Student: What does the starting design look like, and how does it sit? The target is a response regulator from Acaryochloridaceae, possibly just one domain of it: METDPIDILLVEDNPGDVFLITRMLEESSLSYTLHRVDNGKSATDFLRNLRSYEQAPFPQLILLDLNLPIMNGKEVLADIKTDQKLKHIPVIVLSTSNAPEDIEESYRLKADYYVTKPSSFHEFAGKAQDIQDFWLQWQGRN

The binder is a 64-residue minibinder: MLSEKEEVIKEAEELFAKYKDEPIYSSFIEAAIELMKSVEDDKDLIKFVRQALEDLLEYIRENQ

Structure prediction before any mutation:
């Protein structure tokens, strides 16, 4: 019997990508509640319980698209990882790129994992398993 | 005459009926219908959903 679902924060502005990511996560066995914000400012406010997010839960996992409008995702990632209260939250970077340069840059900014966004149903099971495995291993270390 | 959005919804509803005994497929199709009902005229999103449904059908054909 599982107690409370984990709170996952998804930072993603594209509604098609939100649709695919949401469907993909439902193929995992994780018990979770998904919270979505669509820009870096809102992500910052959510994580710090500011403005309309005063009652937002503290997320246990962040899924972050680096290609956000206005405040780009690299800035959000850096902001999280330099904050003493936030830096311990695992961040999975979501990207359309599998270029080594983009992956290495994400890890230089202290991303905890990197997953390419699902583009079709064929990819859901594998990517859901990757995220589930990451979370379970993270939980076992912490 | 149906709008492009209404055509996608109608096609998706027919697919849902066809695959309703396959929970993974039918839940995907149902979510696509809900997405289409939640948006106004967004031609790029409508095209995206149509492609997503076609990709699902291709997956199903490959796994028969």
């Amino acid at each position: 019997m599982e107690t409370d679902p984990i709170d996952i924060l998804l930072v993603e502005d594209n509604p098609g990508d939100v649709f695919l990511i949401t469907r993909m996560l439902e193929e995992s066995s994780l018990s979770y509640t998904l919270h979505r914000v669509d820009n870096g400012k809102s992500a910052t406010d959510f994580l710090r319980n500011l403005r309309s997010y005063e009652q937002a839960p503290f997320p246990q996992l962040i899924l972050l698209d680096l290609n956000l409008p206005i405040m780009n995702g690299k800035e959000v990632l850096a902001d999280i990882k330099t904050d003493q209260k936030l830096k311990h939250i695992p961040v999975i970077v979501l990207s359309t790129s599998n270029a080594p340069e983009d992956i290495e840059e994400s890890y230089r900014l202290k991303a905890d994992y990197y997953v390419t966004k699902p583009s079709s149903f064929h990819e859901f099971a594998g990517k859901a398993q990757d995220i589930q495995d990451f979370w379970l291993q993270w939980q076992g270390r912490n | 005459m149906l709008s492009e959005k209404e055509e996608v919804i109608k096609e998706a509803e027919e697919l849902f009926a066809k695959y309703k005994d396959e929970p993974i497929y039918s839940s995907f199709i149902e979510a696509a219908i809900e997405l289409m009902k939640s948006v106004e005229d967004d031609k790029d999103l409508i095209k995206f959903v149509r492609q997503a449904l076609e990709d699902l059908l291709e997956y199903i054909r490959e796994n028969q």

Tutor: Every structure and every effect on binding here comes from computation, not experiment. The binder's second and third helices lie against a mostly helical patch. From helix 2, Ile24 and Tyr25 rest on target Phe121, Phe28 sits among target Phe19, Arg23, Phe121 and Phe124, and Ala31, Ala32 and Leu35 gather around target Phe19. Helix 3 runs from Leu45, on target Pro15, to Glu62, which hydrogen-bonds to target His122.

Student: In the first round, do the binder edits p.Ile9Val and p.Ser27His help or hurt?

Tutor: They hurt badly in the prediction. Ile9, in helix 1, has no steady target contact, and Ser27 only grazes target Arg23. The variant cannot be placed reliably, and neither edit can be blamed alone.

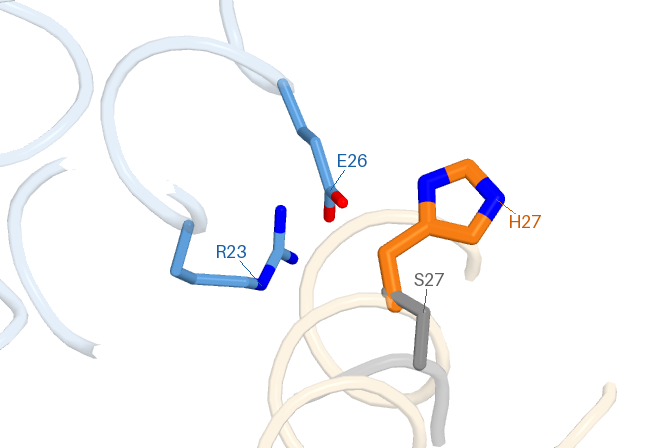
Binder edit p.Ser27His near target Arg23 and Glu26, with the old side chain gray, the new one orange and target residues blue. Throughout, dashed lines are the polar contacts of just the one model drawn; some don't hold up in repeat predictions, and the text doesn't count them.

Student: Is p.Phe48Ser an upgrade?

Tutor: No, a large predicted downgrade. Phe48, in helix 3, covers target Gly16 and Leu20, and with serine no dependable binding mode emerges. A small polar group probably cannot fill the space beside the glycine.

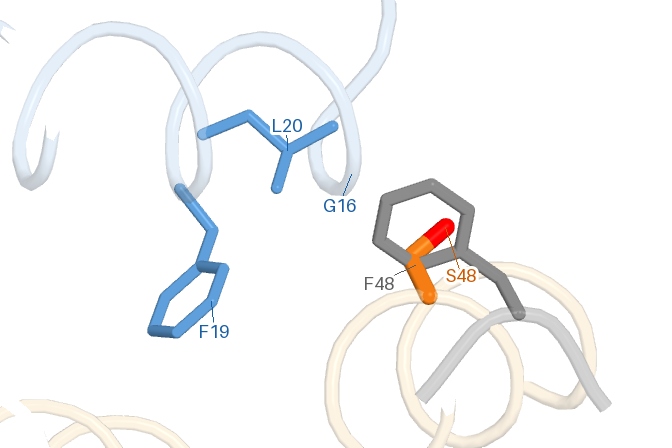
Edit p.Phe48Ser with target Gly16, Phe19 and Leu20.

Student: Do p.Ala52Val and p.Asp55Glu push affinity up or down?

Tutor: Neither direction, as modelled. Ala52 skims target Phe19, and valine also brushes Leu20. Asp55 rests against target Ser120, whereas glutamate only grazes Ser119 and Ser120. Binder Phe48 gains target Phe19, so small gains and losses may cancel. The starting design remains the current lead.

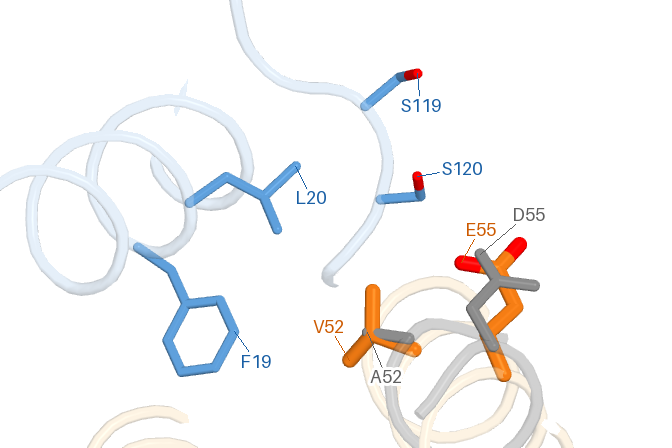
Edits p.Ala52Val and p.Asp55Glu with target Phe19, Leu20, Ser119 and Ser120.

Student: What is the verdict on p.Leu35Ala: a help, a hindrance or neither?

Tutor: A major hindrance, by the prediction. Leu35 leans on target Phe19, and the variant has no clear placement. Alanine is probably too short to reach that ring.

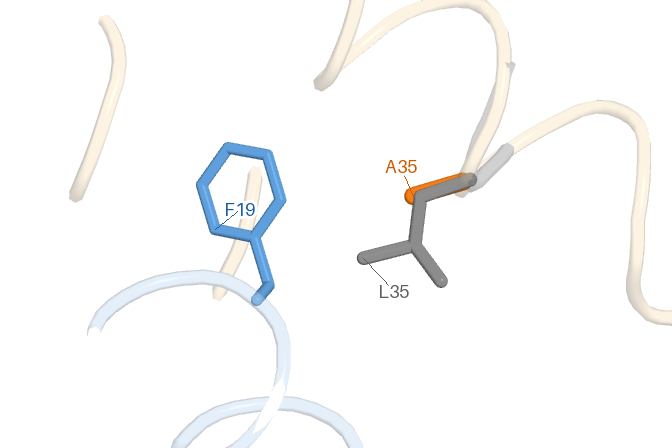
Edit p.Leu35Ala, laid onto the earlier pose, with target Phe19.

Student: Does p.Tyr59Leu lose or gain affinity relative to the current lead?

Tutor: It is predicted to lose a great deal. Tyr59, in helix 3, lies against target Phe121 and His122, while the leucine variant's position is uncertain. Those rings may need a flat aromatic partner.

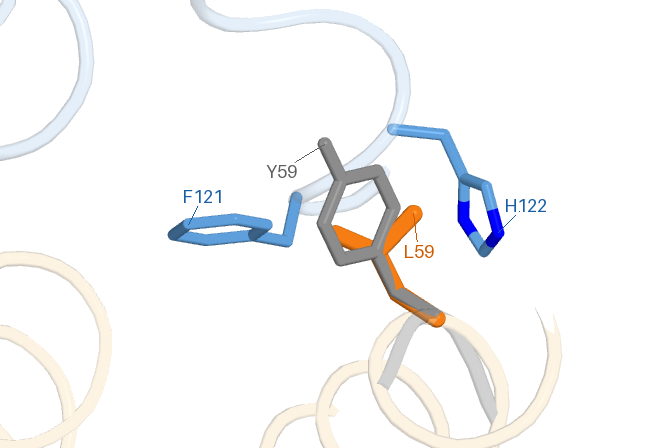
Edit p.Tyr59Leu, laid onto the earlier pose, with target Phe121 and His122.

Student: Would p.Ser27Tyr make a stronger or weaker binder?

Tutor: Much weaker, as computed, with no trustworthy arrangement on the target. Serine's faint contact with target Arg23 hardly explains that, though a bulky ring may fit poorly here.

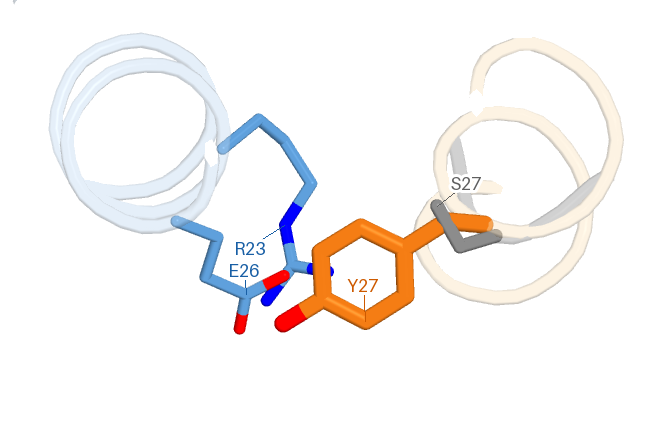
Edit p.Ser27Tyr, laid onto the earlier pose, with target Arg23 and Glu26.

Student: Does p.Tyr25Ile help or hurt?

Tutor: It hurts predicted binding. Tyr25 meets target Phe121, but isoleucine keeps no steady contact. Binder Phe48 picks up target Phe19, and binder Asp55 hydrogen-bonds to the backbone of target Phe121, yet these apparently cannot replace the ring.

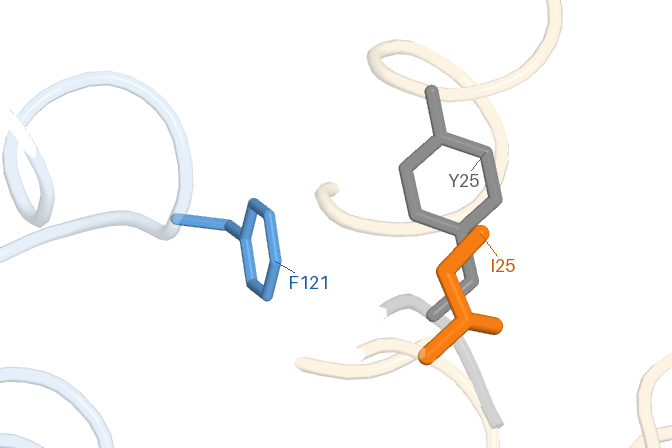
Edit p.Tyr25Ile beside target Phe121.

Student: Is p.Ile24Asn with p.Ser27His an upgrade?

Tutor: No, a steep downgrade in the model, leaving no convincing complex. Asparagine may weaken Ile24's nonpolar contact with target Phe121, or histidine may sit badly by target Arg23. This round cannot separate the two.

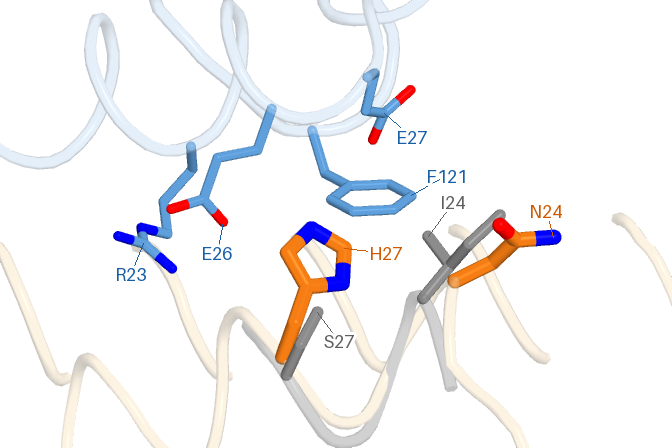
Edits p.Ile24Asn and p.Ser27His with target Arg23, Glu26, Glu27 and Phe121.

Student: Do p.Ser27Lys and p.Ala31Glu move affinity up or down?

Tutor: Up, in the prediction, and both enter the current lead. Where serine only brushes target Arg23, Lys27 lies along it, despite their like charges, and forms a salt bridge with target Glu26. Glu31 keeps alanine's contacts with target Phe19 and Arg23, and binder Phe48 gains target Phe19. The charge pair plausibly helps, but this round cannot divide the credit.

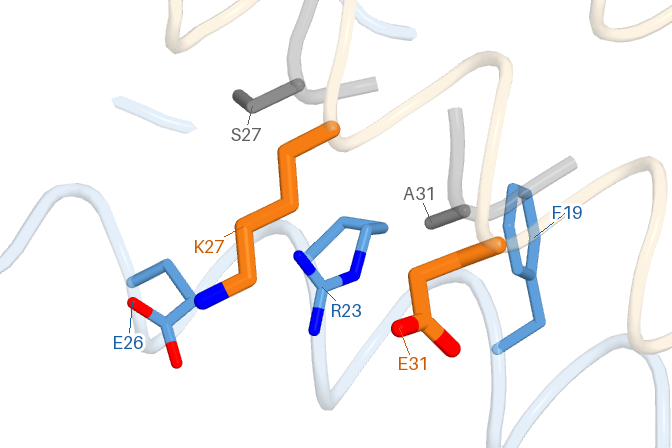
Edits p.Ser27Lys and p.Ala31Glu with target Phe19, Arg23 and Glu26.

Student: Is p.Ala32Phe a help, a hindrance or neither?

Tutor: A severe hindrance, as modelled. Ala32 sits against target Phe19, and the variant finds no reliable fit. There is probably room for a methyl group but not a ring.

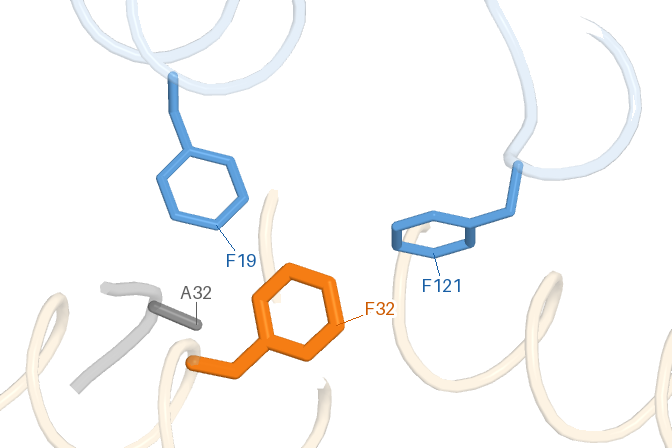
Edit p.Ala32Phe with target Phe19 and Phe121.

Student: Does the reversal p.Lys27Ser lose or gain affinity?

Tutor: It loses predicted affinity. Serine hydrogen-bonds to target Arg23 but gives up lysine's packing there and its salt bridge to target Glu26. Because binder Glu31 stays, this isolates a contribution from Lys27, whose contacts seem to outweigh the nearby like charge.

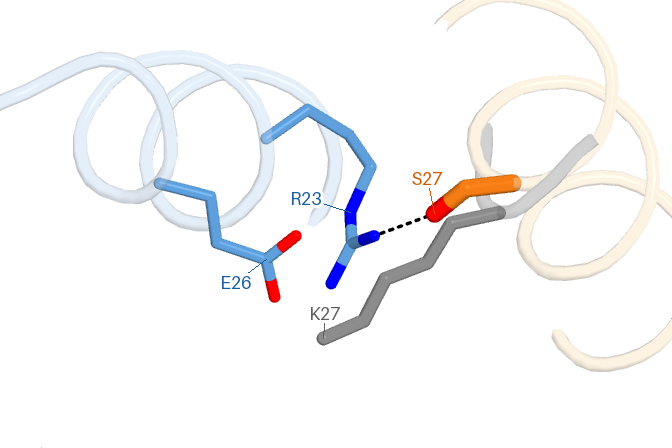
Edit p.Lys27Ser beside target Arg23 and Glu26.

Student: With p.Phe28Met and p.Glu31Asp, is the binder stronger or weaker?

Tutor: Far weaker, by the computation, and its placement is unresolved. Phe28 touches target Phe19, Arg23, Phe121 and Phe124, and Glu31 shares the first two. Losing the ring, shortening the acid or both could be responsible.

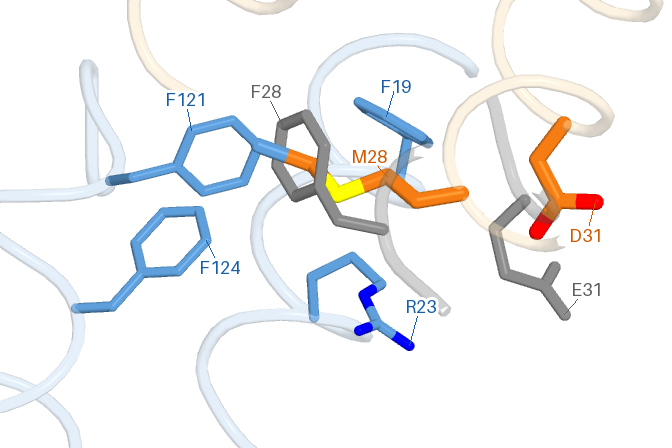
Edits p.Phe28Met and p.Glu31Asp with target Phe19, Arg23, Phe121 and Phe124.

Student: Does p.Tyr59Leu help or hurt now that the current lead carries Lys27 and Glu31?

Tutor: It again hurts predicted binding severely, with no settled complex. The helix 2 gains apparently cannot compensate for removing the ring that meets target Phe121 and His122.

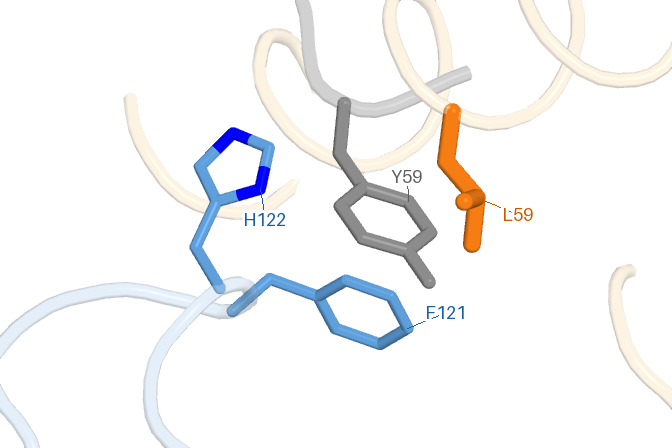
Edit p.Tyr59Leu beside target Phe121 and His122.

Student: Is p.Phe48Pro an upgrade?

Tutor: No, a large computed downgrade. Phe48 now spans target Gly16, Phe19 and Leu20, and the variant cannot be positioned with confidence. As with serine, the aromatic surface is gone, and proline may also distort helix 3.

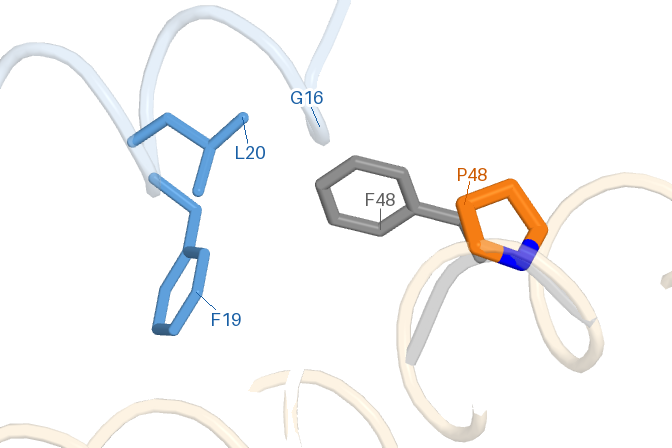
Edit p.Phe48Pro, laid onto the earlier pose, with target Gly16, Phe19 and Leu20.

Student: Does p.Leu35Tyr send affinity up or down?

Tutor: Sharply down, in the model. Leu35 fits against target Pro15 and Phe19, whereas tyrosine leaves the binding mode unclear. Since alanine also fares badly, this spot seems to suit a medium-sized nonpolar side chain.

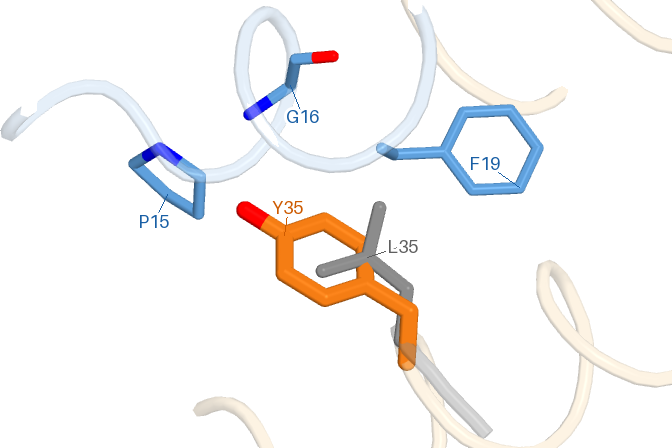
Edit p.Leu35Tyr, laid onto the earlier pose, with target Pro15, Gly16 and Phe19.

Student: What is the verdict on p.Ala52Gln?

Tutor: A help to predicted binding, so it joins the current lead. Alanine scarcely reaches target Phe19, while glutamine lies against target Leu20 and hydrogen-bonds to the backbone of Ser119. Its length and amide tip seem suited to this border between nonpolar helix and polar loop. Binder Glu31 also gains a salt bridge with target Arg23.

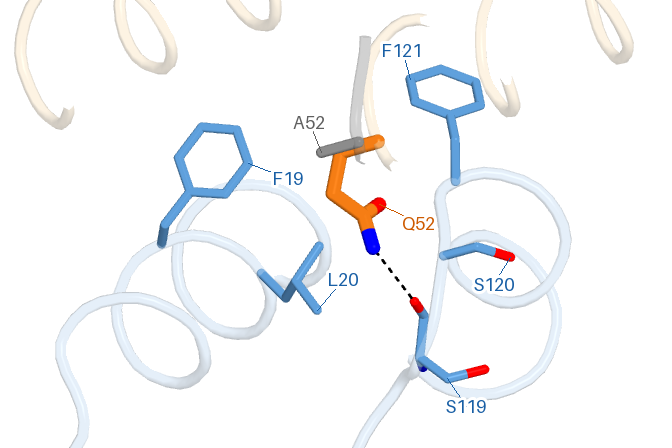
Edit p.Ala52Gln with target Phe19, Leu20, Ser119, Ser120 and Phe121.

Student: Does p.Phe28Met alone lose or gain affinity?

Tutor: It loses heavily in the prediction, giving no credible placement even with binder Glu31 intact. Flexible methionine probably cannot reproduce a ring's fit among target Phe19, Arg23, Phe121 and Phe124.

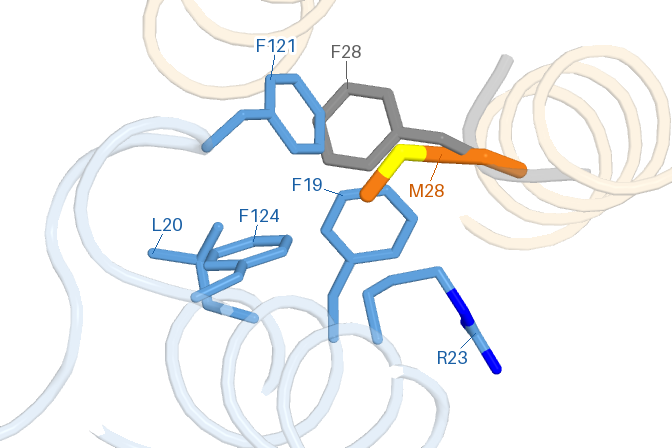
Edit p.Phe28Met with target Phe19, Leu20, Arg23, Phe121 and Phe124.

Student: Would p.Phe48Asn with p.Gln52Met give a stronger or weaker binder?

Tutor: Much weaker, as predicted, with no well-defined complex. Asparagine lacks the ring that covers target Gly16, Phe19 and Leu20, and methionine lacks the amide that bonds to target Ser119. Earlier rounds cast suspicion on losing Phe48, but neither edit is isolated.

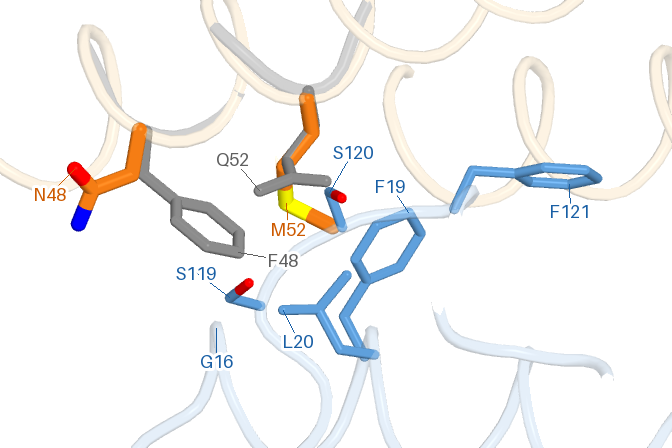
Edits p.Phe48Asn and p.Gln52Met, laid onto the earlier pose, with target residues including Gly16, Phe19, Leu20 and Ser119.

Student: Does p.Ile24Arg help or hurt?

Tutor: It helps predicted binding and enters the current lead. Arginine keeps isoleucine's contact with target Phe121 and adds packing and a salt bridge with target Glu27. Its long stem and charged tip probably let it serve both neighbours. The gain comes even though binder Lys27 loses its bridge to target Glu26.

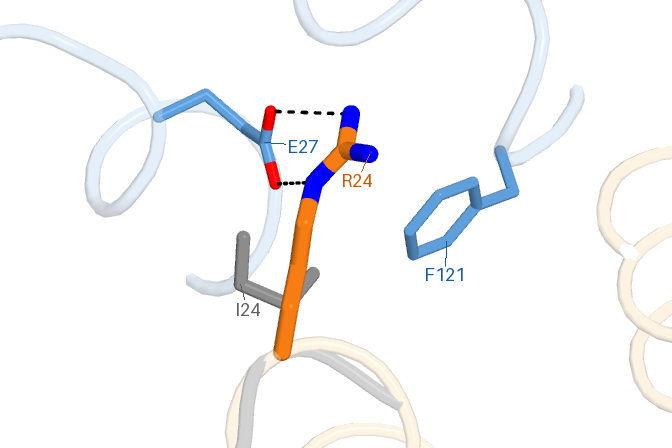
Edit p.Ile24Arg beside target Glu27 and Phe121.

Student: Which design is best overall?

Tutor: The one carrying p.Ile24Arg, p.Ser27Lys, p.Ala31Glu and p.Ala52Gln. It is predicted to bind far better than the start, with a confidently modelled interface: MLSEKEEVIKEAEELFAKYKDEPRYSKFIEEAIELMKSVEDDKDLIKFVRQQLEDLLEYIRENQ

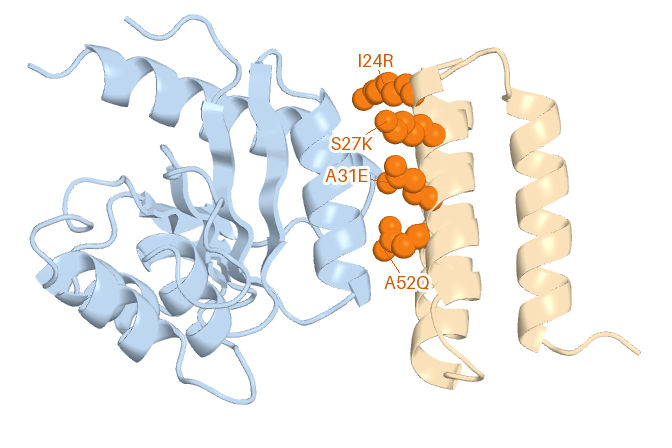
The final complex, with the target pale blue, the binder pale orange and side chains that differ from the start as orange spheres.

Student: So what does this target want from a binder?

Tutor: The predictions favor an aromatic core: binder Phe28 among target Phe19, Phe121 and Phe124, binder Phe48 over target Gly16, Phe19 and Leu20, and binder Tyr25 and Tyr59 against target Phe121. Beside target Phe19, size seems to matter, with small Ala32 and medium Leu35 preferred on the binder.

Around that core, they favor long polar side chains that also pack: Arg24 toward target Glu27, Glu31 toward target Arg23, and Gln52 toward the backbone of target Ser119. Binder Lys27 beats serine, although its salt bridge does not persist, and the Glu31 edit is never assessed alone. The predictions argue against replacing the core rings, even with nonpolar chains, against shrinking binder Leu35, and against putting bulky rings at binder positions 27, 32 or 35.